# Antibody variants against a bacterial FeoA-like domain

An arginine projecting from a helix was the landmark of this site on a bacterial ferrous iron transporter FeoA-like domain-containing protein. In the starting antibody Fv, heavy-chain loops surrounded it with a salt bridge, backbone hydrogen bonds and hydrophobic side chains. All structures and outcomes here came from a prediction model, and real binding may differ.

Target: MADESDTESRFQALPGRPISGPTATLASTRIGRGGRVHDVRGEDAISLRLLEMGLTPGVPVRVVAQAPLGDPLEVEVRGYRLSIRRAEAARVAVDPD

Starting Fv: VH: QVQLVQSGAEVKKPGSSVKVSCKASGYTFTDHPMHWVRQAPGQGLEWIGVIDPFLDMRAYNQKFKGRATITADKSTSTAYMELSSLRSEDTAVYYCARLRLGLGIRKDDKAVWGQGTLVTVSS VL: QIQLTQSPSSLSASVGDRVTITCSASSSISYLYWYQQKPGKAPKAWIYKTSNLESGVPSRFSGSGSGTDYTLTISSLQPEDFATYYCQQAYSLVRTFGGGTKVEIK

Co-folded model of the target and the binder:
Amino acid sequence: MADESDTESRFQALPGRPISGPTATLASTRIGRGGRVHDVRGEDAISLRLLEMGLTPGVPVRVVAQAPLGDPLEVEVRGYRLSIRRAEAARVAVDPD
Amino acid sequence: QVQLVQSGAEVKKPGSSVKVSCKASGYTFTDHPMHWVRQAPGQGLEWIGVIDPFLDMRAYNQKFKGRATITADKSTSTAYMELSSLRSEDTAVYYCARLRLGLGIRKDDKAVWGQGTLVTVSS
Amino acid sequence: QIQLTQSPSSLSASVGDRVTITCSASSSISYLYWYQQKPGKAPKAWIYKTSNLESGVPSRFSGSGSGTDYTLTISSLQPEDFATYYCQQAYSLVRTFGGGTKVEIK
């Protein structure tokens, strides 16, 4: 019971599964891990702003840290360090490395 | 009409800190990131960093890491830039700027600059 | 970090001359921006996304380029064009400025 969230994340990241839509997100990515942005979910102002910040399809991203309370995350994207809240990071679908 | 109005000129001693304010009007403050740029006398423009007050996202020029802190107060539509451990080479005009986002999705996002704040660091 | 190198650093030209300012990026970029700055004033937005003139910019100005090499051209220099011109890279959140080109009217 204790590690069920880790198991679910690992299953979501399994390589080679057909893509109807990725299940991994930037919020579910462990510190030190990354991938490439698949898309940004949603059609609202938050999702548009995330795209404008450079979280666009194909861009390499890596989670590098989190704040002491676990939120926000610090990610590396397009050669920069950005802070992003977990709620917004959950909108960013990621193809894991 | 979009305006960015900055706090007044400052004279500081080496080793102290300065906090420059930038009050925005004429648009919804959270609709655009706010950039900070400085210009030393006779020199070019140097980007310091950015805050997105909508998502609370920040990025900094690595040259200023550990010394610059960019914040925003949404309730007053005001951005701030604080620079610590001041040196004589930090003497510059400091600008806030609302710069174009670059995607072309916005119709009315022409860049707007504040009037500038002279910070003089004198020994 | 991408570096922008402007050339020349300064130039002197006569009214009516064609003036070309270059901006070279250390690696490929998607878009370039140009600003005009007169002494004692904040920069003004001049050209956005490489080739689009901001409102109020005279049609004698043009911008072009791609990859690493970009230009600002003034087809017929006027006395009011005396200024320093800065290029700016705006890829993602980070902004990088060129060193500026000072244009003086002879």

Antibody residues carry H: or L: for the heavy or light chain, numbered sequentially along each; target residues, such as that arginine, Arg49, have no prefix. Each variant was compared with its parent sequence, the best design up to that point.

## H:Phe54 to Val

In CDR-H2, the ring of H:Phe54 lay against Ala45, Ile46 and Arg49. Swapping it for valine gave a predicted loss. The model could not place this variant reliably, but valine was probably too short to cover the same stretch of helix.

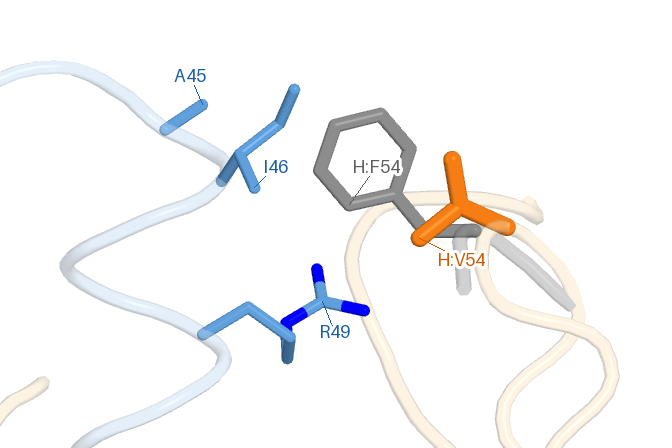
H:Phe54 to Val on the parent's pose, with the old side chain gray, the new one orange, and target residues Ala45, Ile46 and Arg49 blue. Only one of the repeated predictions is pictured each time, with dashes for its possible hydrogen bonds; the text counts only contacts that most of the models share.

## H:Leu55 to Tyr

Next door, H:Leu55 rested on Arg49 and Leu50. With tyrosine there, the variant ranked worse and its pose was uncertain. A bulky ring with a polar tip may have fitted these aliphatic surfaces less well.

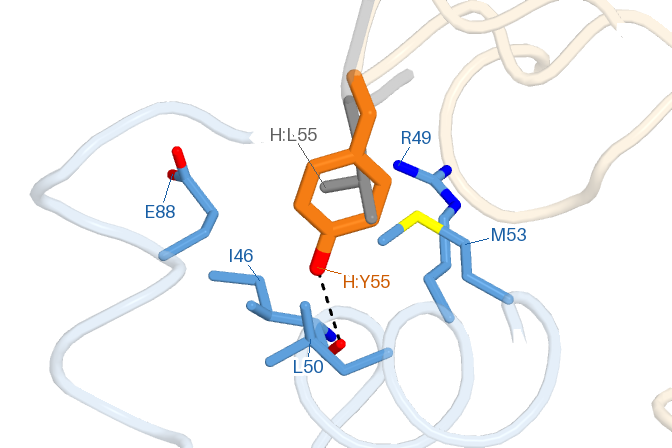
H:Leu55 to Tyr among Ile46, Arg49, Leu50, Met53 and Glu88.

## H:Leu101 to Trp and L:Ser92 to Arg

H:Leu101 in CDR-H3 leaned on Glu52, while L:Ser92 in CDR-L3 touched Tyr80 and hydrogen-bonded to the Met53 backbone. Swapping in tryptophan and arginine, respectively, left predicted affinity about level, and the parent sequence stayed.

In a shifted pose, tryptophan still met Glu52, and arginine bonded to the Leu51 backbone while lying along Glu52, Gly54 and Thr56. The heavy chain gained contacts with Leu50, Tyr80 and Arg81 but lost the H:Asp31 bond to Arg49. Gains and losses may have cancelled.

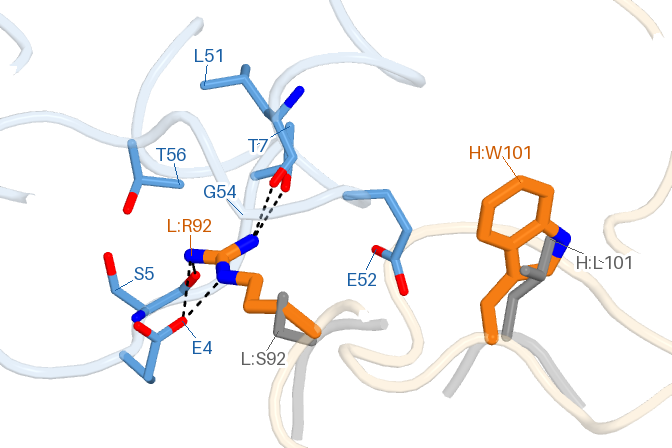
L:Ser92 to Arg and H:Leu101 to Trp in the new pose, near Leu51, Glu52, Gly54 and Thr56.

## H:Leu55 to Pro and H:Ile105 to Thr

Proline replaced the leucine over Arg49 and Leu50, and threonine replaced H:Ile105, which grazed Leu48 from CDR-H3. Predicted affinity fell, and no dependable pose emerged. Proline could have distorted CDR-H2, though neither swap was tested alone.

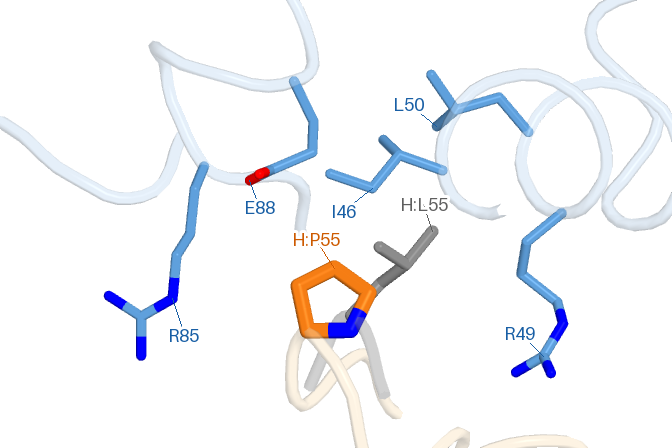
H:Leu55 to Pro on the parent's pose, near Ile46, Arg49, Leu50, Arg85 and Glu88.

## H:Arg58 to Glu

H:Arg58 in CDR-H2 skimmed the target strand at Arg81, Leu82 and Ser83. The charge-reversed variant ranked about the same and was not kept. Glutamate hydrogen-bonded with Ser83, including a backbone-to-backbone link, but neither this nor the new charge seemed to bring a net benefit.

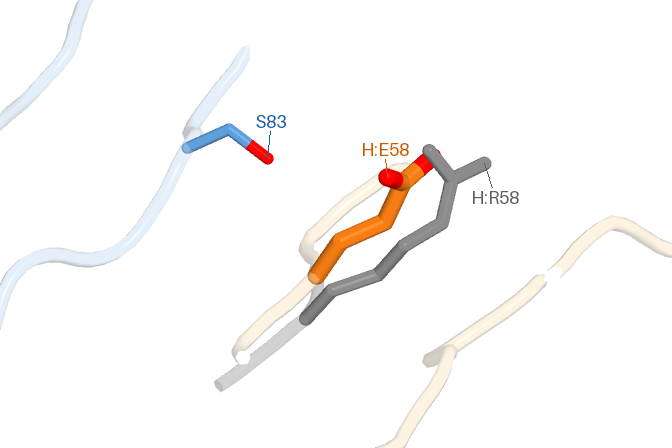
H:Arg58 to Glu beside Ser83.

## H:Leu55 to Asp

This swap put a carboxylate where leucine had covered Arg49 and Leu50. The predicted loss was large. No trustworthy pose was available, but stripping water from a short, charged side chain at a hydrophobic contact would be costly, and nearby Glu88 may have repelled it.

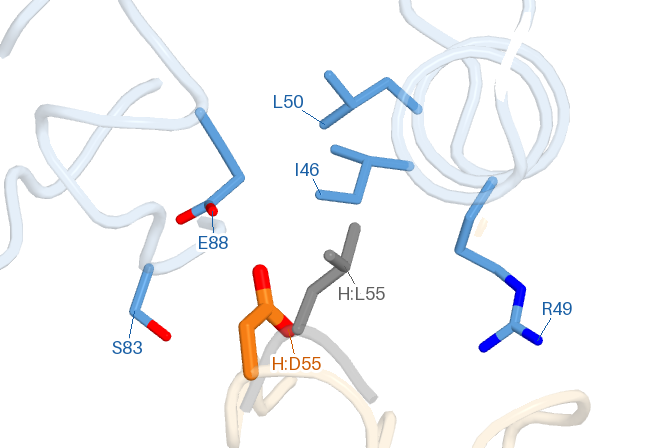
H:Leu55 to Asp on the parent's pose, with Ile46, Arg49, Leu50, Ser83 and Glu88.

## H:Phe54 to Tyr

Tyrosine added only a hydroxyl to the ring lying on Ala45, Ile46 and Arg49. The variant was predicted to bind worse, and its placement was doubtful. Together with valine, this suggested a preference for a side chain both large and wholly nonpolar.

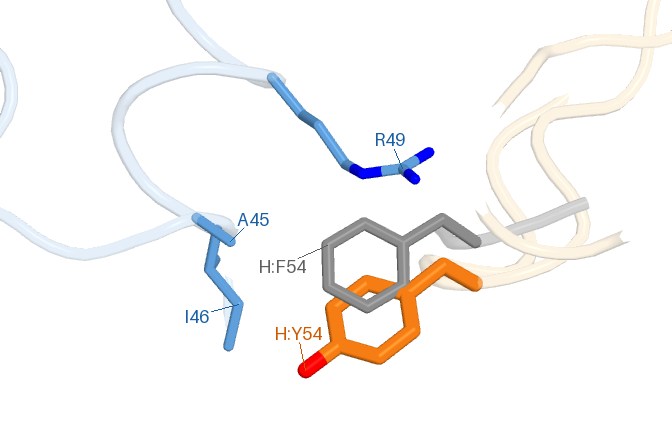
H:Phe54 to Tyr beside Ala45, Ile46 and Arg49.

## H:Leu55 to Lys

Lysine brought a flexible, positively charged chain to leucine's place on Arg49 and Leu50. By the model, this variant was less likely to bind. Its contacts were unresolved, but every replacement here pointed toward a need for leucine's shape and lack of charge.

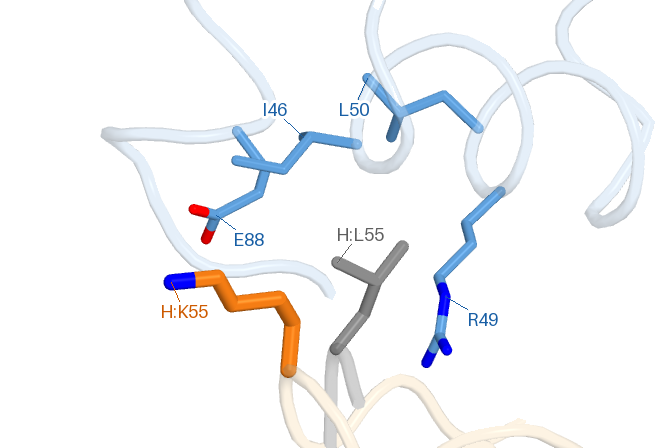
H:Leu55 to Lys with Ile46, Arg49, Leu50 and Glu88.

## H:Met57 to Val

H:Met57 reached from CDR-H2 to both Met53 on the helix and Leu82 on the strand. Shortening it to valine lowered predicted affinity. The model settled on no clear pose; valine presumably lacked the reach to span the two.

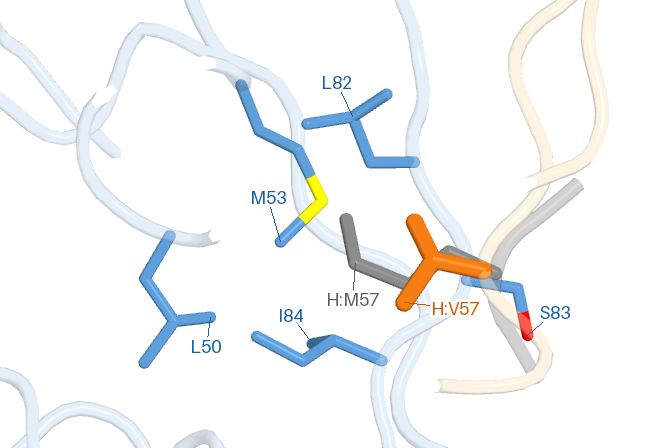
H:Met57 to Val among Leu50, Met53, Leu82, Ser83 and Ile84.

## H:Ile105 to Arg and L:Val94 to Pro

H:Ile105 only brushed Leu48, whereas L:Val94 in CDR-L3 sat against Tyr80. With arginine and proline in their respective places, the variant ranked better and became the parent sequence.

Arginine found no consistent partner, and proline lightly touched Gly79 and Tyr80. The pose moved, however, bringing H:Val50 onto Met53, H:Met57 onto Leu50 and the H:Gly102 backbone into a hydrogen bond with Glu52. Contacts from H:Asp31 to Arg49, H:Phe54 to Ala45 and H:Leu103 to Glu52 dropped away. The benefit may have come from this reseating, and could not be assigned to either swap.

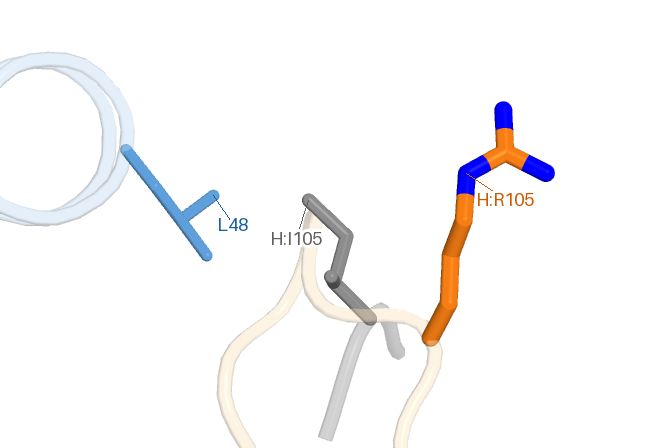
H:Ile105 to Arg near Leu48.

## H:Arg58 to Ile

In the new parent, H:Arg58 made glancing contact with Met53, Arg81, Leu82 and Ser83. Isoleucine produced a predicted gain and was carried forward. It merely grazed Met53 and Leu82, so contacts did not explain the result. Since glutamate had been neutral, albeit in an earlier parent, isoleucine's preference for an extended backbone may have mattered more than removing the positive charge.

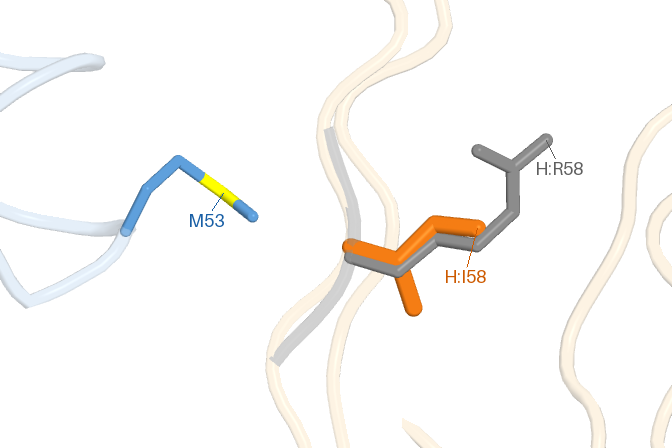
H:Arg58 to Ile in the new pose, with Met53.

## H:Arg100 to Lys

H:Arg100 in CDR-H3 only just reached Glu52, and lysine preserved its charge. Predicted affinity dropped. Lysine held no stable target contact, and so small a difference explained little; perhaps the guanidinium group had helped organize the loop.

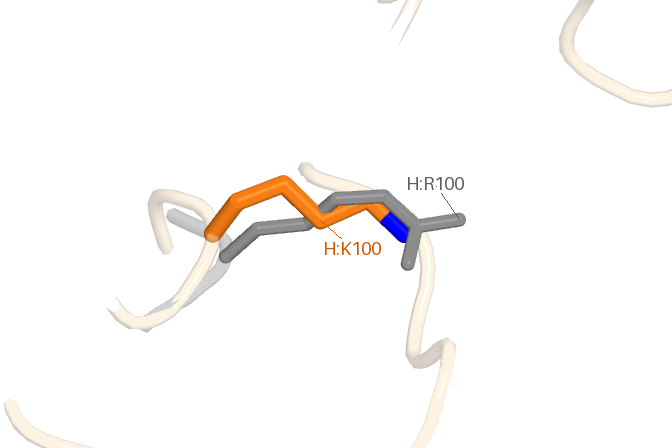
H:Arg100 to Lys in the new pose, with no target residue close enough to draw.

## H:Asp52 to Glu

H:Asp52 in CDR-H2 formed the salt bridge to Arg49. Lengthened by a methylene, it gave a variant that ranked worse. Glutamate kept the bridge and pressed against Arg49 and Met53, but the pose shifted, suggesting that the extra length was accommodated at a cost elsewhere.

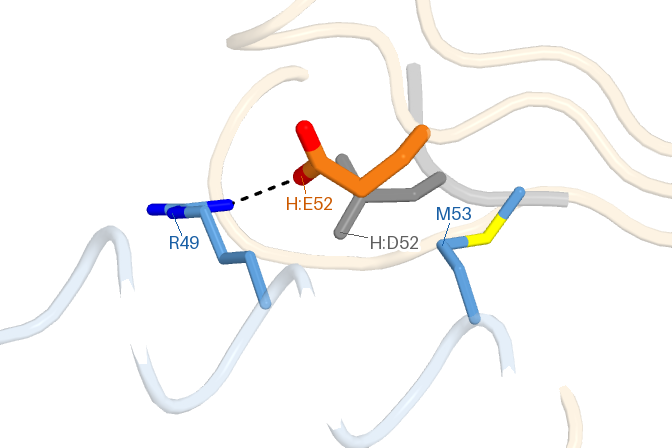
H:Asp52 to Glu with Arg49 and Met53.

## H:Asp31 to Ser and H:Asp52 to Ser

Both aspartates engaged Arg49 in this parent, H:Asp31 of CDR-H1 through a restored backbone hydrogen bond and H:Asp52 through its charge. The double serine variant was predicted to bind far worse and could not be placed with confidence. Losing the salt bridge was the likelier cause, since serine retains the backbone groups, but the swaps were not separated.

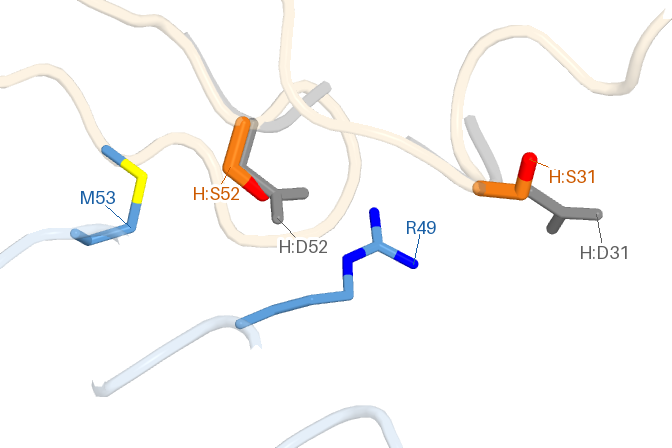
H:Asp31 to Ser and H:Asp52 to Ser on the parent's pose, with Arg49 and Met53.

## H:Leu103 to Ile

H:Leu103 in CDR-H3 sat loosely beside Leu48 and Leu51. With isoleucine, predicted affinity rose, and the swap was kept. The pose adjusted, with the new side chain nestled against Leu51 and its backbone hydrogen-bonded to Glu52. Branching nearer the backbone probably fitted the loop more closely to the helix.

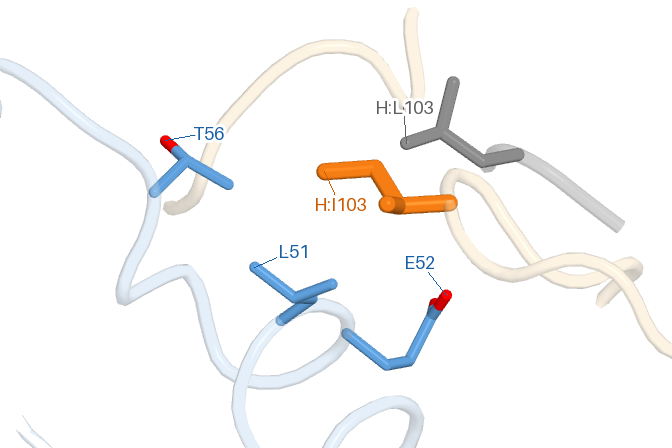
H:Leu103 to Ile in the new pose, with Leu51, Glu52 and Thr56.

## The resulting design and the target's preferences

The best design combined H:Arg58 to Ile, H:Leu103 to Ile, H:Ile105 to Arg and L:Val94 to Pro. It ranked far better than the start, with a moderately confident predicted interface.

Final Fv: VH: QVQLVQSGAEVKKPGSSVKVSCKASGYTFTDHPMHWVRQAPGQGLEWIGVIDPFLDMIAYNQKFKGRATITADKSTSTAYMELSSLRSEDTAVYYCARLRLGIGRRKDDKAVWGQGTLVTVSS VL: QIQLTQSPSSLSASVGDRVTITCSASSSISYLYWYQQKPGKAPKAWIYKTSNLESGVPSRFSGSGSGTDYTLTISSLQPEDFATYYCQQAYSLPRTFGGGTKVEIK

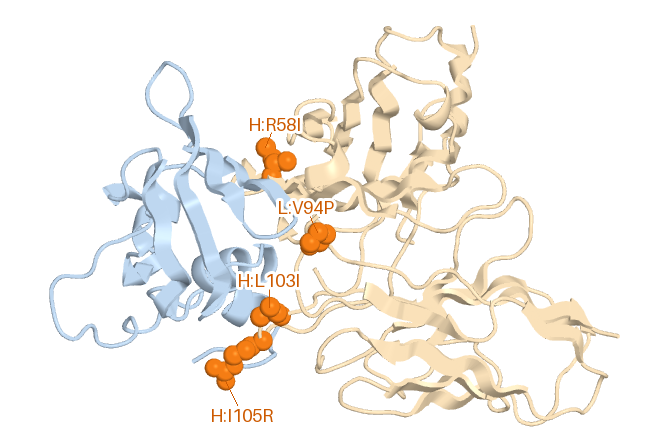
The final complex, with the target pale blue, the binder pale orange and side chains that differ from the start as orange spheres.

The predictions favored a close-fitting collar around Arg49: a short acid at H:52, a nonpolar ring at H:54, leucine at H:55 and a backbone hydrogen bond from H:Thr30. Beside it, the long, hydrophobic H:Met57 reached Leu50, Met53 and Ile84, while H:Asp56, never varied, paired with Arg85.

Along the target's strand and adjoining loop, the modelled recognition ran largely through backbone, with H:Ile58, H:Tyr60 and H:Gln62 bonding to Ser83, Arg81 and Gly79, respectively. Nonpolar L:Leu93 and L:Pro94 covered Tyr80. On the helix, H:Ile103 met Leu51 and H:Arg105 met Leu48, while Glu52 took backbone bonds from CDR-H3 and a salt bridge from L:Arg95.

Overall, the model preferred isoleucine at H:58 and H:103 and arginine at H:100. It disfavored lengthening the H:52 acid or removing it together with that of H:31, shrinking H:54 or H:57, adding a hydroxyl at H:54, and placing a ring or a charge, especially a negative one, at H:55.